# Mutations in a minibinder against a gamma carbonic anhydrase family protein

The target is a gamma carbonic anhydrase family protein from Planctomycetota.

Target sequence: MTDETRRVLLPRGEALVANSATVLGRVRLGARVSVWYSAVVRGDSDAISLGELTNVQDGAVIHADTGVPNDIGAWVTIGHGAVVHGRRVGDRCLIGIGAVVLGGAEIGDECIVAAGAVVREGAVIPPRSLVAGVPAKRLREVTPEEAAAFVSHAEHYWELAQGHQPPGWS

Starting binder sequence: MSKKTEELLDIRARIDLAMMYPGGAVALLKQKLRNPKNAGQAEEIRKEIKALEEAIEKLSALRQAVQQAIDEEEAKQ

All structures and binding effects described here are computed predictions, not measurements.

## Trial 1: R12F

For the R12F variant, predicted affinity falls sharply relative to the starting design. R12, in the binder's first helix, hydrogen-bonds to the backbone of target A115, which phenylalanine's side chain cannot do. The variant has no reliable modelled placement, so it is unclear whether the lost bond, the lost charge or the bulky ring is responsible.

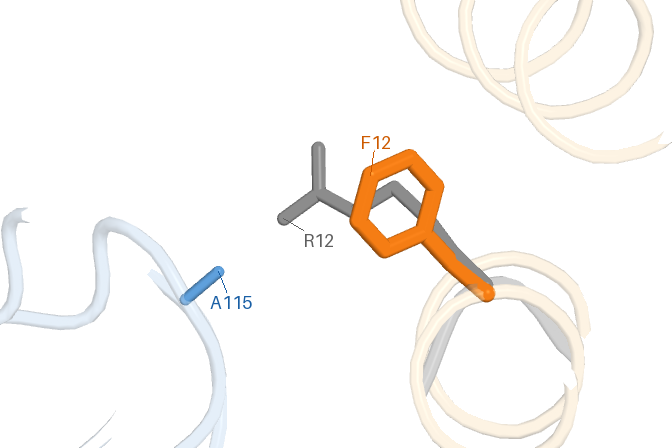
R12F beside target A115, with the old side chain in gray, the new one in orange and the target's residues in blue. Each close-up shows one of several predicted models, with close polar atoms joined by dashes; a bond that most other predictions lack is treated as absent in the text.

## Trial 2: M1L

Predicted affinity decreases following M1L. In the binder's N-terminal loop, methionine rests against target K137, whereas leucine only grazes A132, G133 and K137. The shorter, branched side chain probably follows the lysine less closely. The starting design remains the current lead.

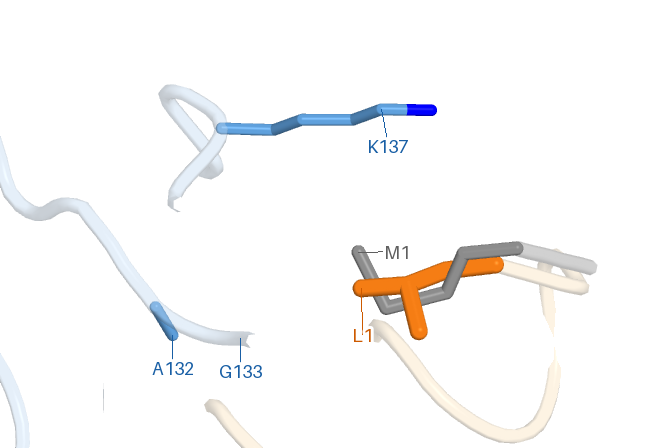
M1L near target A132, G133 and K137.

## Trial 3: A13V

A13V leaves the binder's predicted hold on the target much tighter. Alanine, in the first helix, only brushes target A114 and L130. Valine packs against both and reaches I112, suggesting that its extra methyl groups fill a hydrophobic hollow.

Elsewhere, binder L17 loses contact with I112, while binder R34 gains a hydrogen bond to the backbone of target G168 and settles against W169. This variant becomes the current lead.

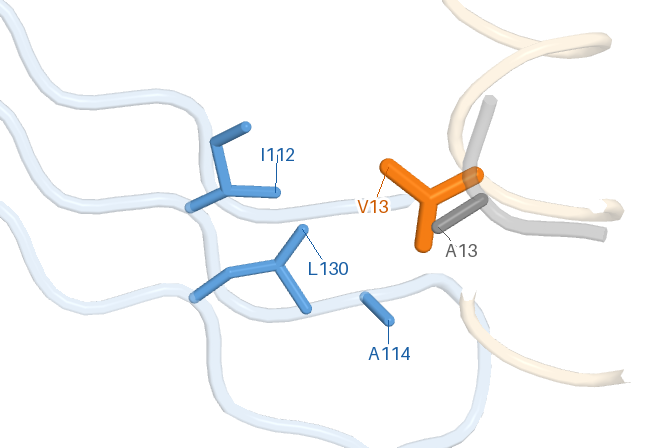
A13V with target I112, A114 and L130.

## Trial 4: L17H

With L17H, predicted binding drops steeply from that of the current lead. Both side chains lie against target E146, one helical turn beyond binder V13. Binder Y21 gains contact with target H156, but binder R34 loses G168 and W169. A polar ring may suit this spot less well than leucine, given the hydrophobic target residues nearby.

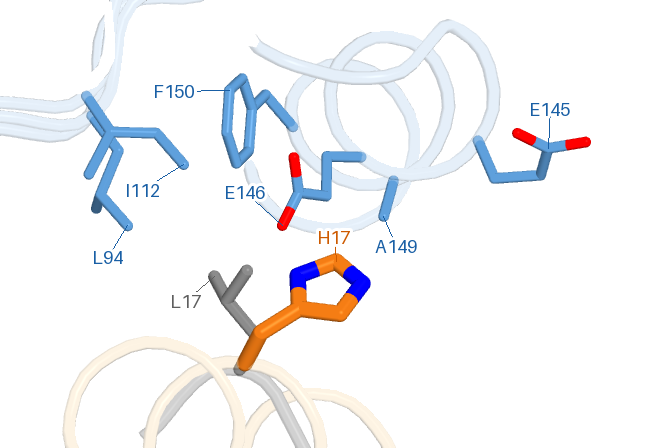
L17H among target L94, I112, E145, E146, A149 and F150.

## Trial 5: R14A

R14A likely makes the design a far looser binder, and the model finds no dependable way to dock it. Binder R14 sits in the first helix close to target R140, so removing its positive charge might be expected to relieve repulsion. The contacts do not explain the loss.

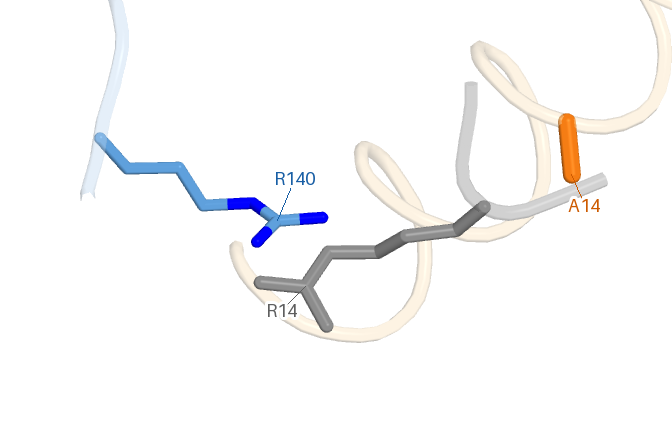
R14A near target R140.

## Trial 6: Q31L

In this model, Q31L appears to leave the binder no better or worse at binding. Glutamine, late in the first helix, lies against target L160 and G163. Leucine keeps G163 and trades L160 for W169, plausibly an even exchange. The current lead keeps Q31.

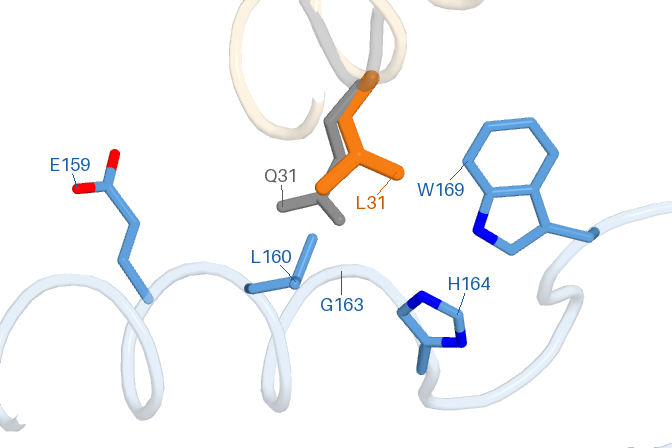
Q31L with target E159, L160, G163, H164 and W169.

## Trial 7: D10E

For the D10E variant, predicted affinity falls. Either acid at this first-helix position packs against target R140 and forms a salt bridge with it. Binder M1 gains contact with target G133, but binder V13 loses I112 and R34 loses G168 and W169. Fitting glutamate's extra methylene into the same bridge may nudge the helix out of place.

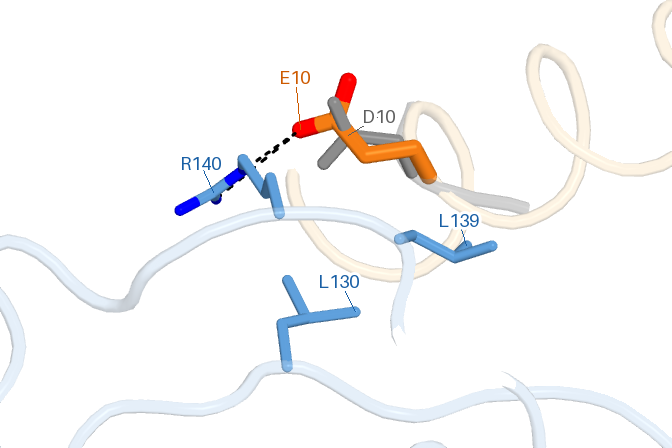
D10E with target L130, L139 and R140.

## Trial 8: Q64E

Predicted affinity is essentially maintained following Q64E. The position lies in the binder's second helix, where neither residue makes lasting contact with the target, so the added negative charge has no evident partner. Binder Y21 picks up target H156 without apparent benefit, and the mutation is not kept.

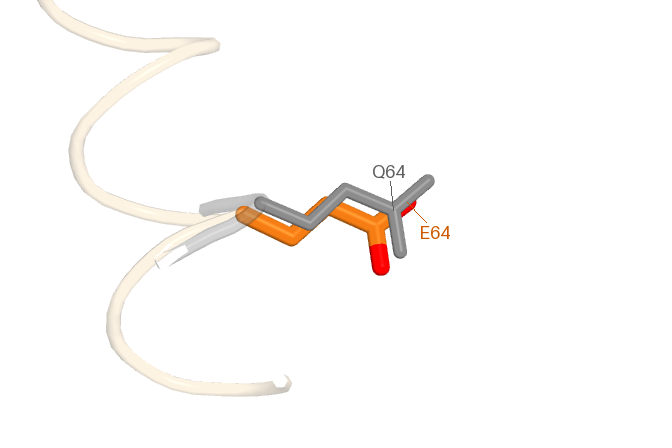
Q64E, with no target residue close enough to be drawn.

## Trial 9: V13I

V13I leaves the modelled hold much looser than the current lead's. Isoleucine still meets target A114 and L130 but, despite being larger than valine, loses I112. Binder R34 also comes away from G168 and W169, while Y21 gains H156. With alanine apparently too small, this suggests a hollow that valine fills and isoleucine overcrowds.

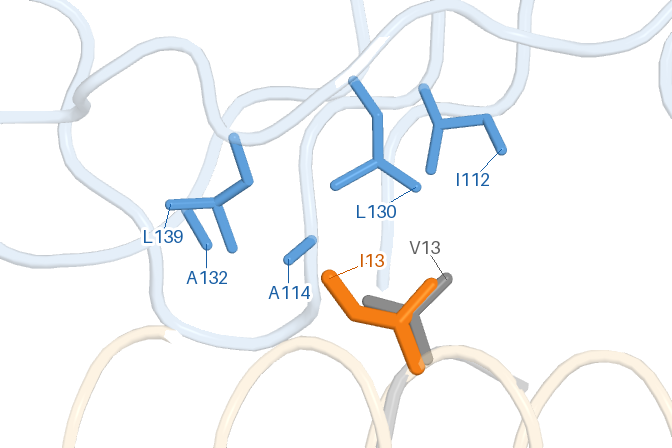
V13I among target I112, A114, L130, A132 and L139.

## Trial 10: M20Q

Predicted binding goes down with M20Q. Methionine, midway along the first helix, packs against target H153, and glutamine keeps that contact while adding a hydrogen bond to it. Binder Y21 gains H156, but R34 loses its bond to G168. The new hydrogen bond may not repay the cost of stripping water from an amide where a nonpolar side chain sat.

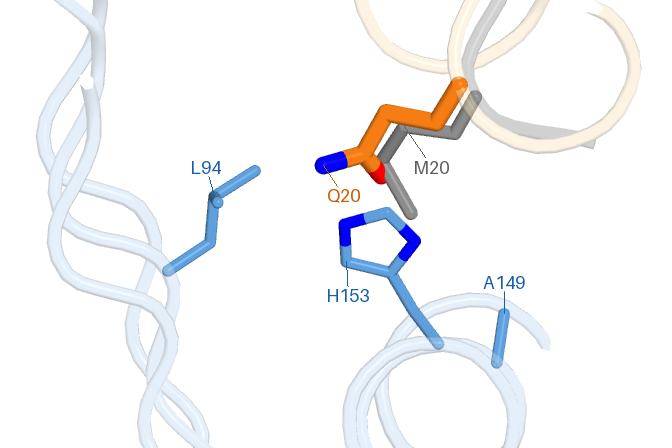
M20Q with target L94, A149 and H153.

## Trial 11: E6G

E6G likely makes the binder neither tighter nor looser. Glutamate, near the start of the first helix, lies against target K137 and L139 and forms a salt bridge with the lysine. Glycine retains only a faint contact with L139. The bridge seems to contribute little, as is common for charge pairs exposed to water. The current lead keeps E6.

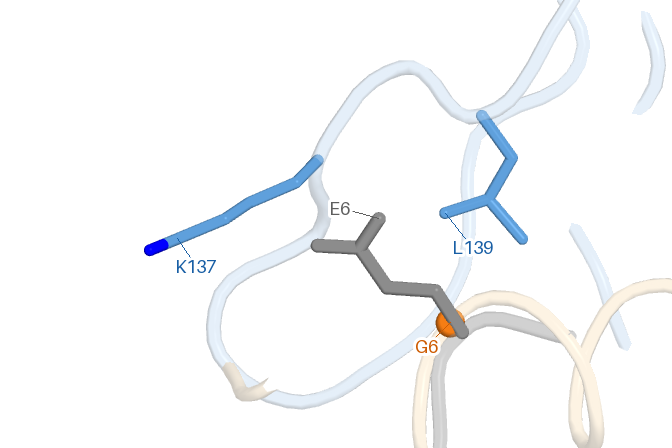
E6G beside target K137 and L139.

## Trial 12: L9F

In this model, L9F appears to leave the binder worse at binding. Leucine in the first helix rests on target A132. Phenylalanine extends to G133 as well, but binder M1 loses its contact with K137. The rigid ring may crowd the binder's N-terminus off the target.

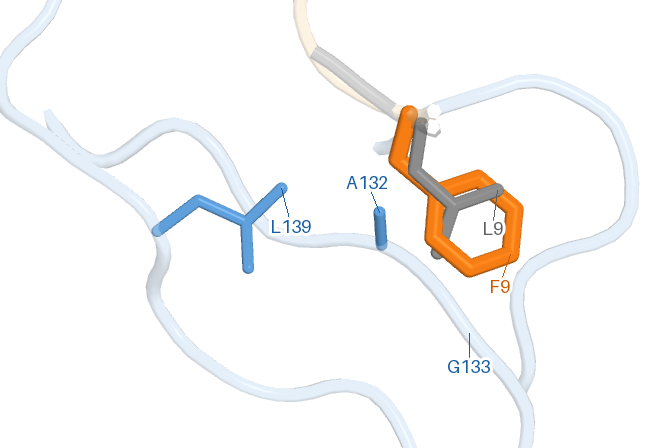
L9F with target A132, G133 and L139.

## Trial 13: R14L

For the R14L variant, predicted affinity falls sharply, and no trustworthy binding arrangement emerges. Like alanine, leucine removes the positive charge near target R140, and its greater bulk does not make up for losing arginine. Arginine's charge or reach may matter in some way that the contacts do not reveal.

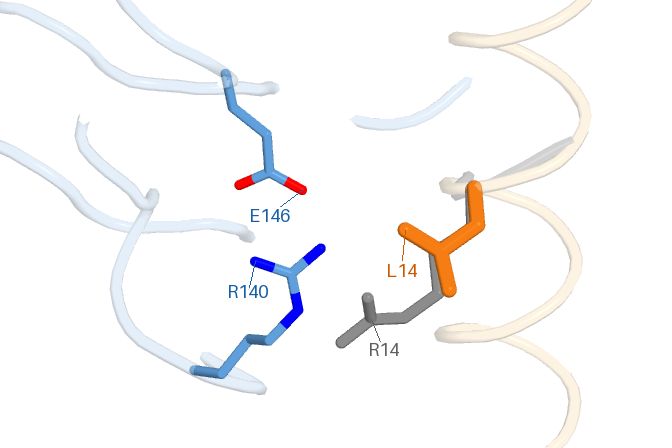
R14L laid onto the earlier design's pose, near target R140 and E146.

## Trial 14: L17R

Predicted affinity decreases steeply following L17R. Binder L17 lies against target E146, with which arginine could in principle pair, yet the variant cannot be placed with confidence. Together with the histidine result, this suggests that the site favors a nonpolar side chain despite the nearby acid.

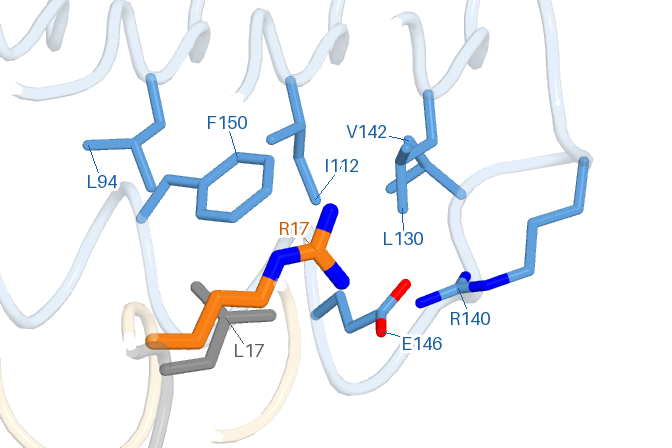
L17R laid onto the earlier design's pose, among target L94, I112, L130, R140, V142, E146 and F150.

## Trial 15: L28R

L28R leaves the predicted hold about as it was. Leucine, in the first helix, contacts target H156, E159 and L160. Arginine keeps H156 and E159 and hydrogen-bonds to the histidine, but gives up L160, while binder R34 loses its bond to G168. The gains and losses seem to cancel, and L28 stays.

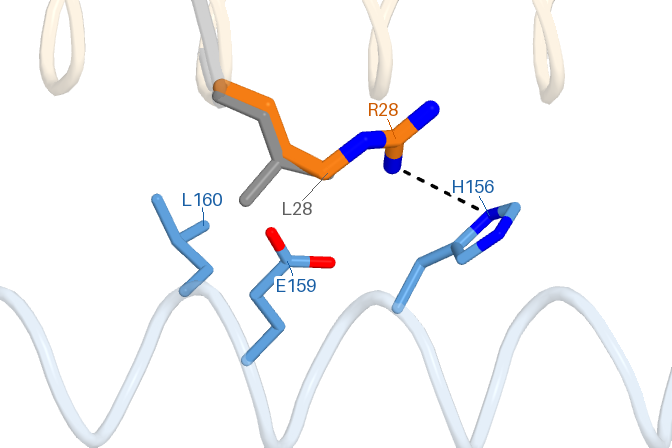
L28R with target H156, E159 and L160.

## Trial 16: G24L

With G24L, predicted binding goes up. Glycine has no side chain and makes no persistent contact from this point in the first helix. Leucine nestles against H153, H156, Y157 and L160 along a target helix, probably covering ring faces and nonpolar surface that glycine leaves open. The current lead now carries A13V/G24L.

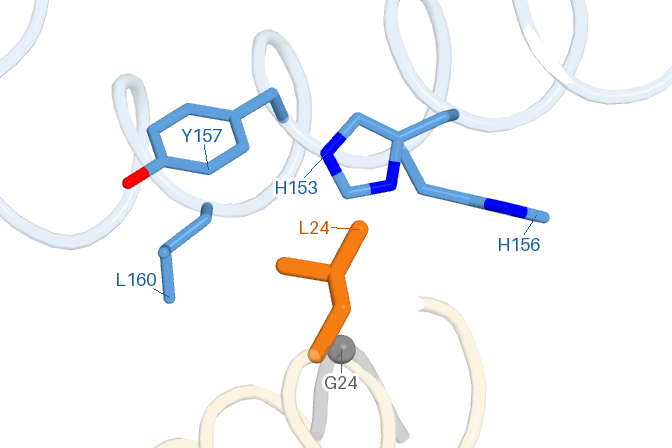
G24L against target H153, H156, Y157 and L160.

## Trial 17: V13G

V13G likely makes the design a far looser binder than the current lead, with no credible placement on the target. It removes the side chain that packs against target I112, A114 and L130. Glycine presumably empties the hollow and may also destabilize the binder's helix.

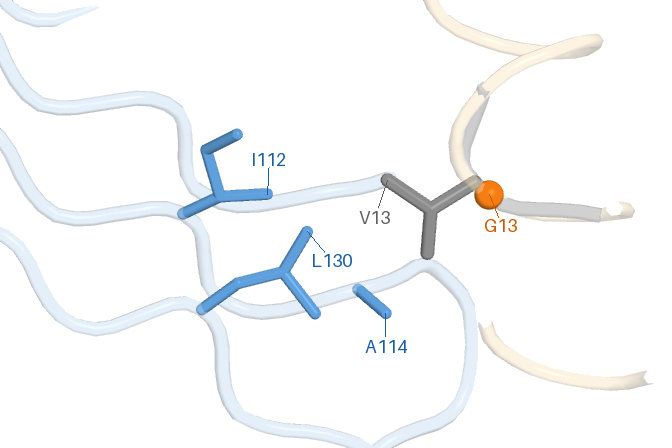
V13G with target I112, A114 and L130.

## Trial 18: P22R

In this model, P22R appears to leave the binder better at binding. Neither proline nor arginine stays in contact with the target, so the effect is probably indirect. Proline lacks a backbone amide hydrogen and tends to kink helices, and replacing it may let the first helix reseat.

Neighboring binder Y21 now packs against target A149 and H153. Meanwhile, binder R12 loses its hydrogen bond to A115 and L17 loses contact with E146, so neither interaction seems essential in this variant. P22R joins the current lead.

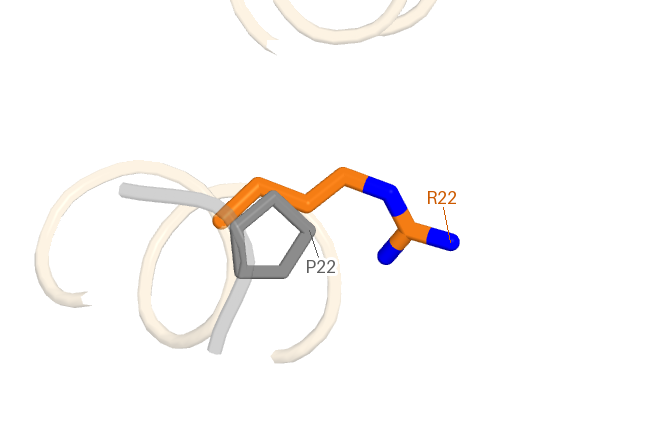
P22R, with no target residue close enough to be drawn.

## The resulting design

The best design overall is A13V/P22R/G24L. It is predicted to bind far better than the starting design, and its interface is modelled with confidence.

Final binder sequence: MSKKTEELLDIRVRIDLAMMYRGLAVALLKQKLRNPKNAGQAEEIRKEIKALEEAIEKLSALRQAVQQAIDEEEAKQ

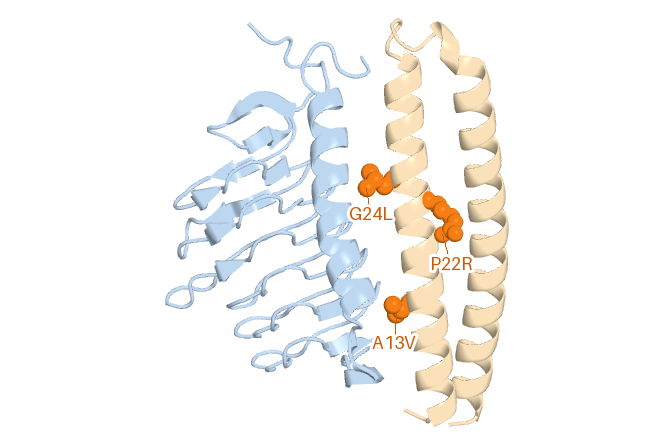
The whole final complex, with the target in pale blue, the binder in pale orange and the side chains that differ from the start as orange spheres.

## What this target wants from a binder

The predictions favor a long binder helix with well-fitted nonpolar side chains at two sites. On the target's patch around I112, A114 and L130, binder position 13 needs valine's size, since glycine, alanine and isoleucine all fare much worse. Along the target helix from H153 to L160, they favor leucine at binder position 24 and methionine over glutamine at 20, with Y21 packing alongside and arginine replacing proline at 22.

Around these sites, the favored binder residues are M1 against target K137, L9 against A132 and the short acid D10 paired with R140. Binder R34 reaches target G168 and W169, contacts that several weaker variants lose, though no mutation tests it directly. Binder positions 6, 28, 31 and 64 tolerate the substitutions tried.

The predictions argue against phenylalanine at binder positions 9 or 12, histidine or arginine at 17, and nonpolar replacements for R14, despite its like-charged neighbor. New hydrogen bonds to the target's histidines bring no predicted gain in these trials, whereas filling an open hydrophobic site with a side chain of the right size does.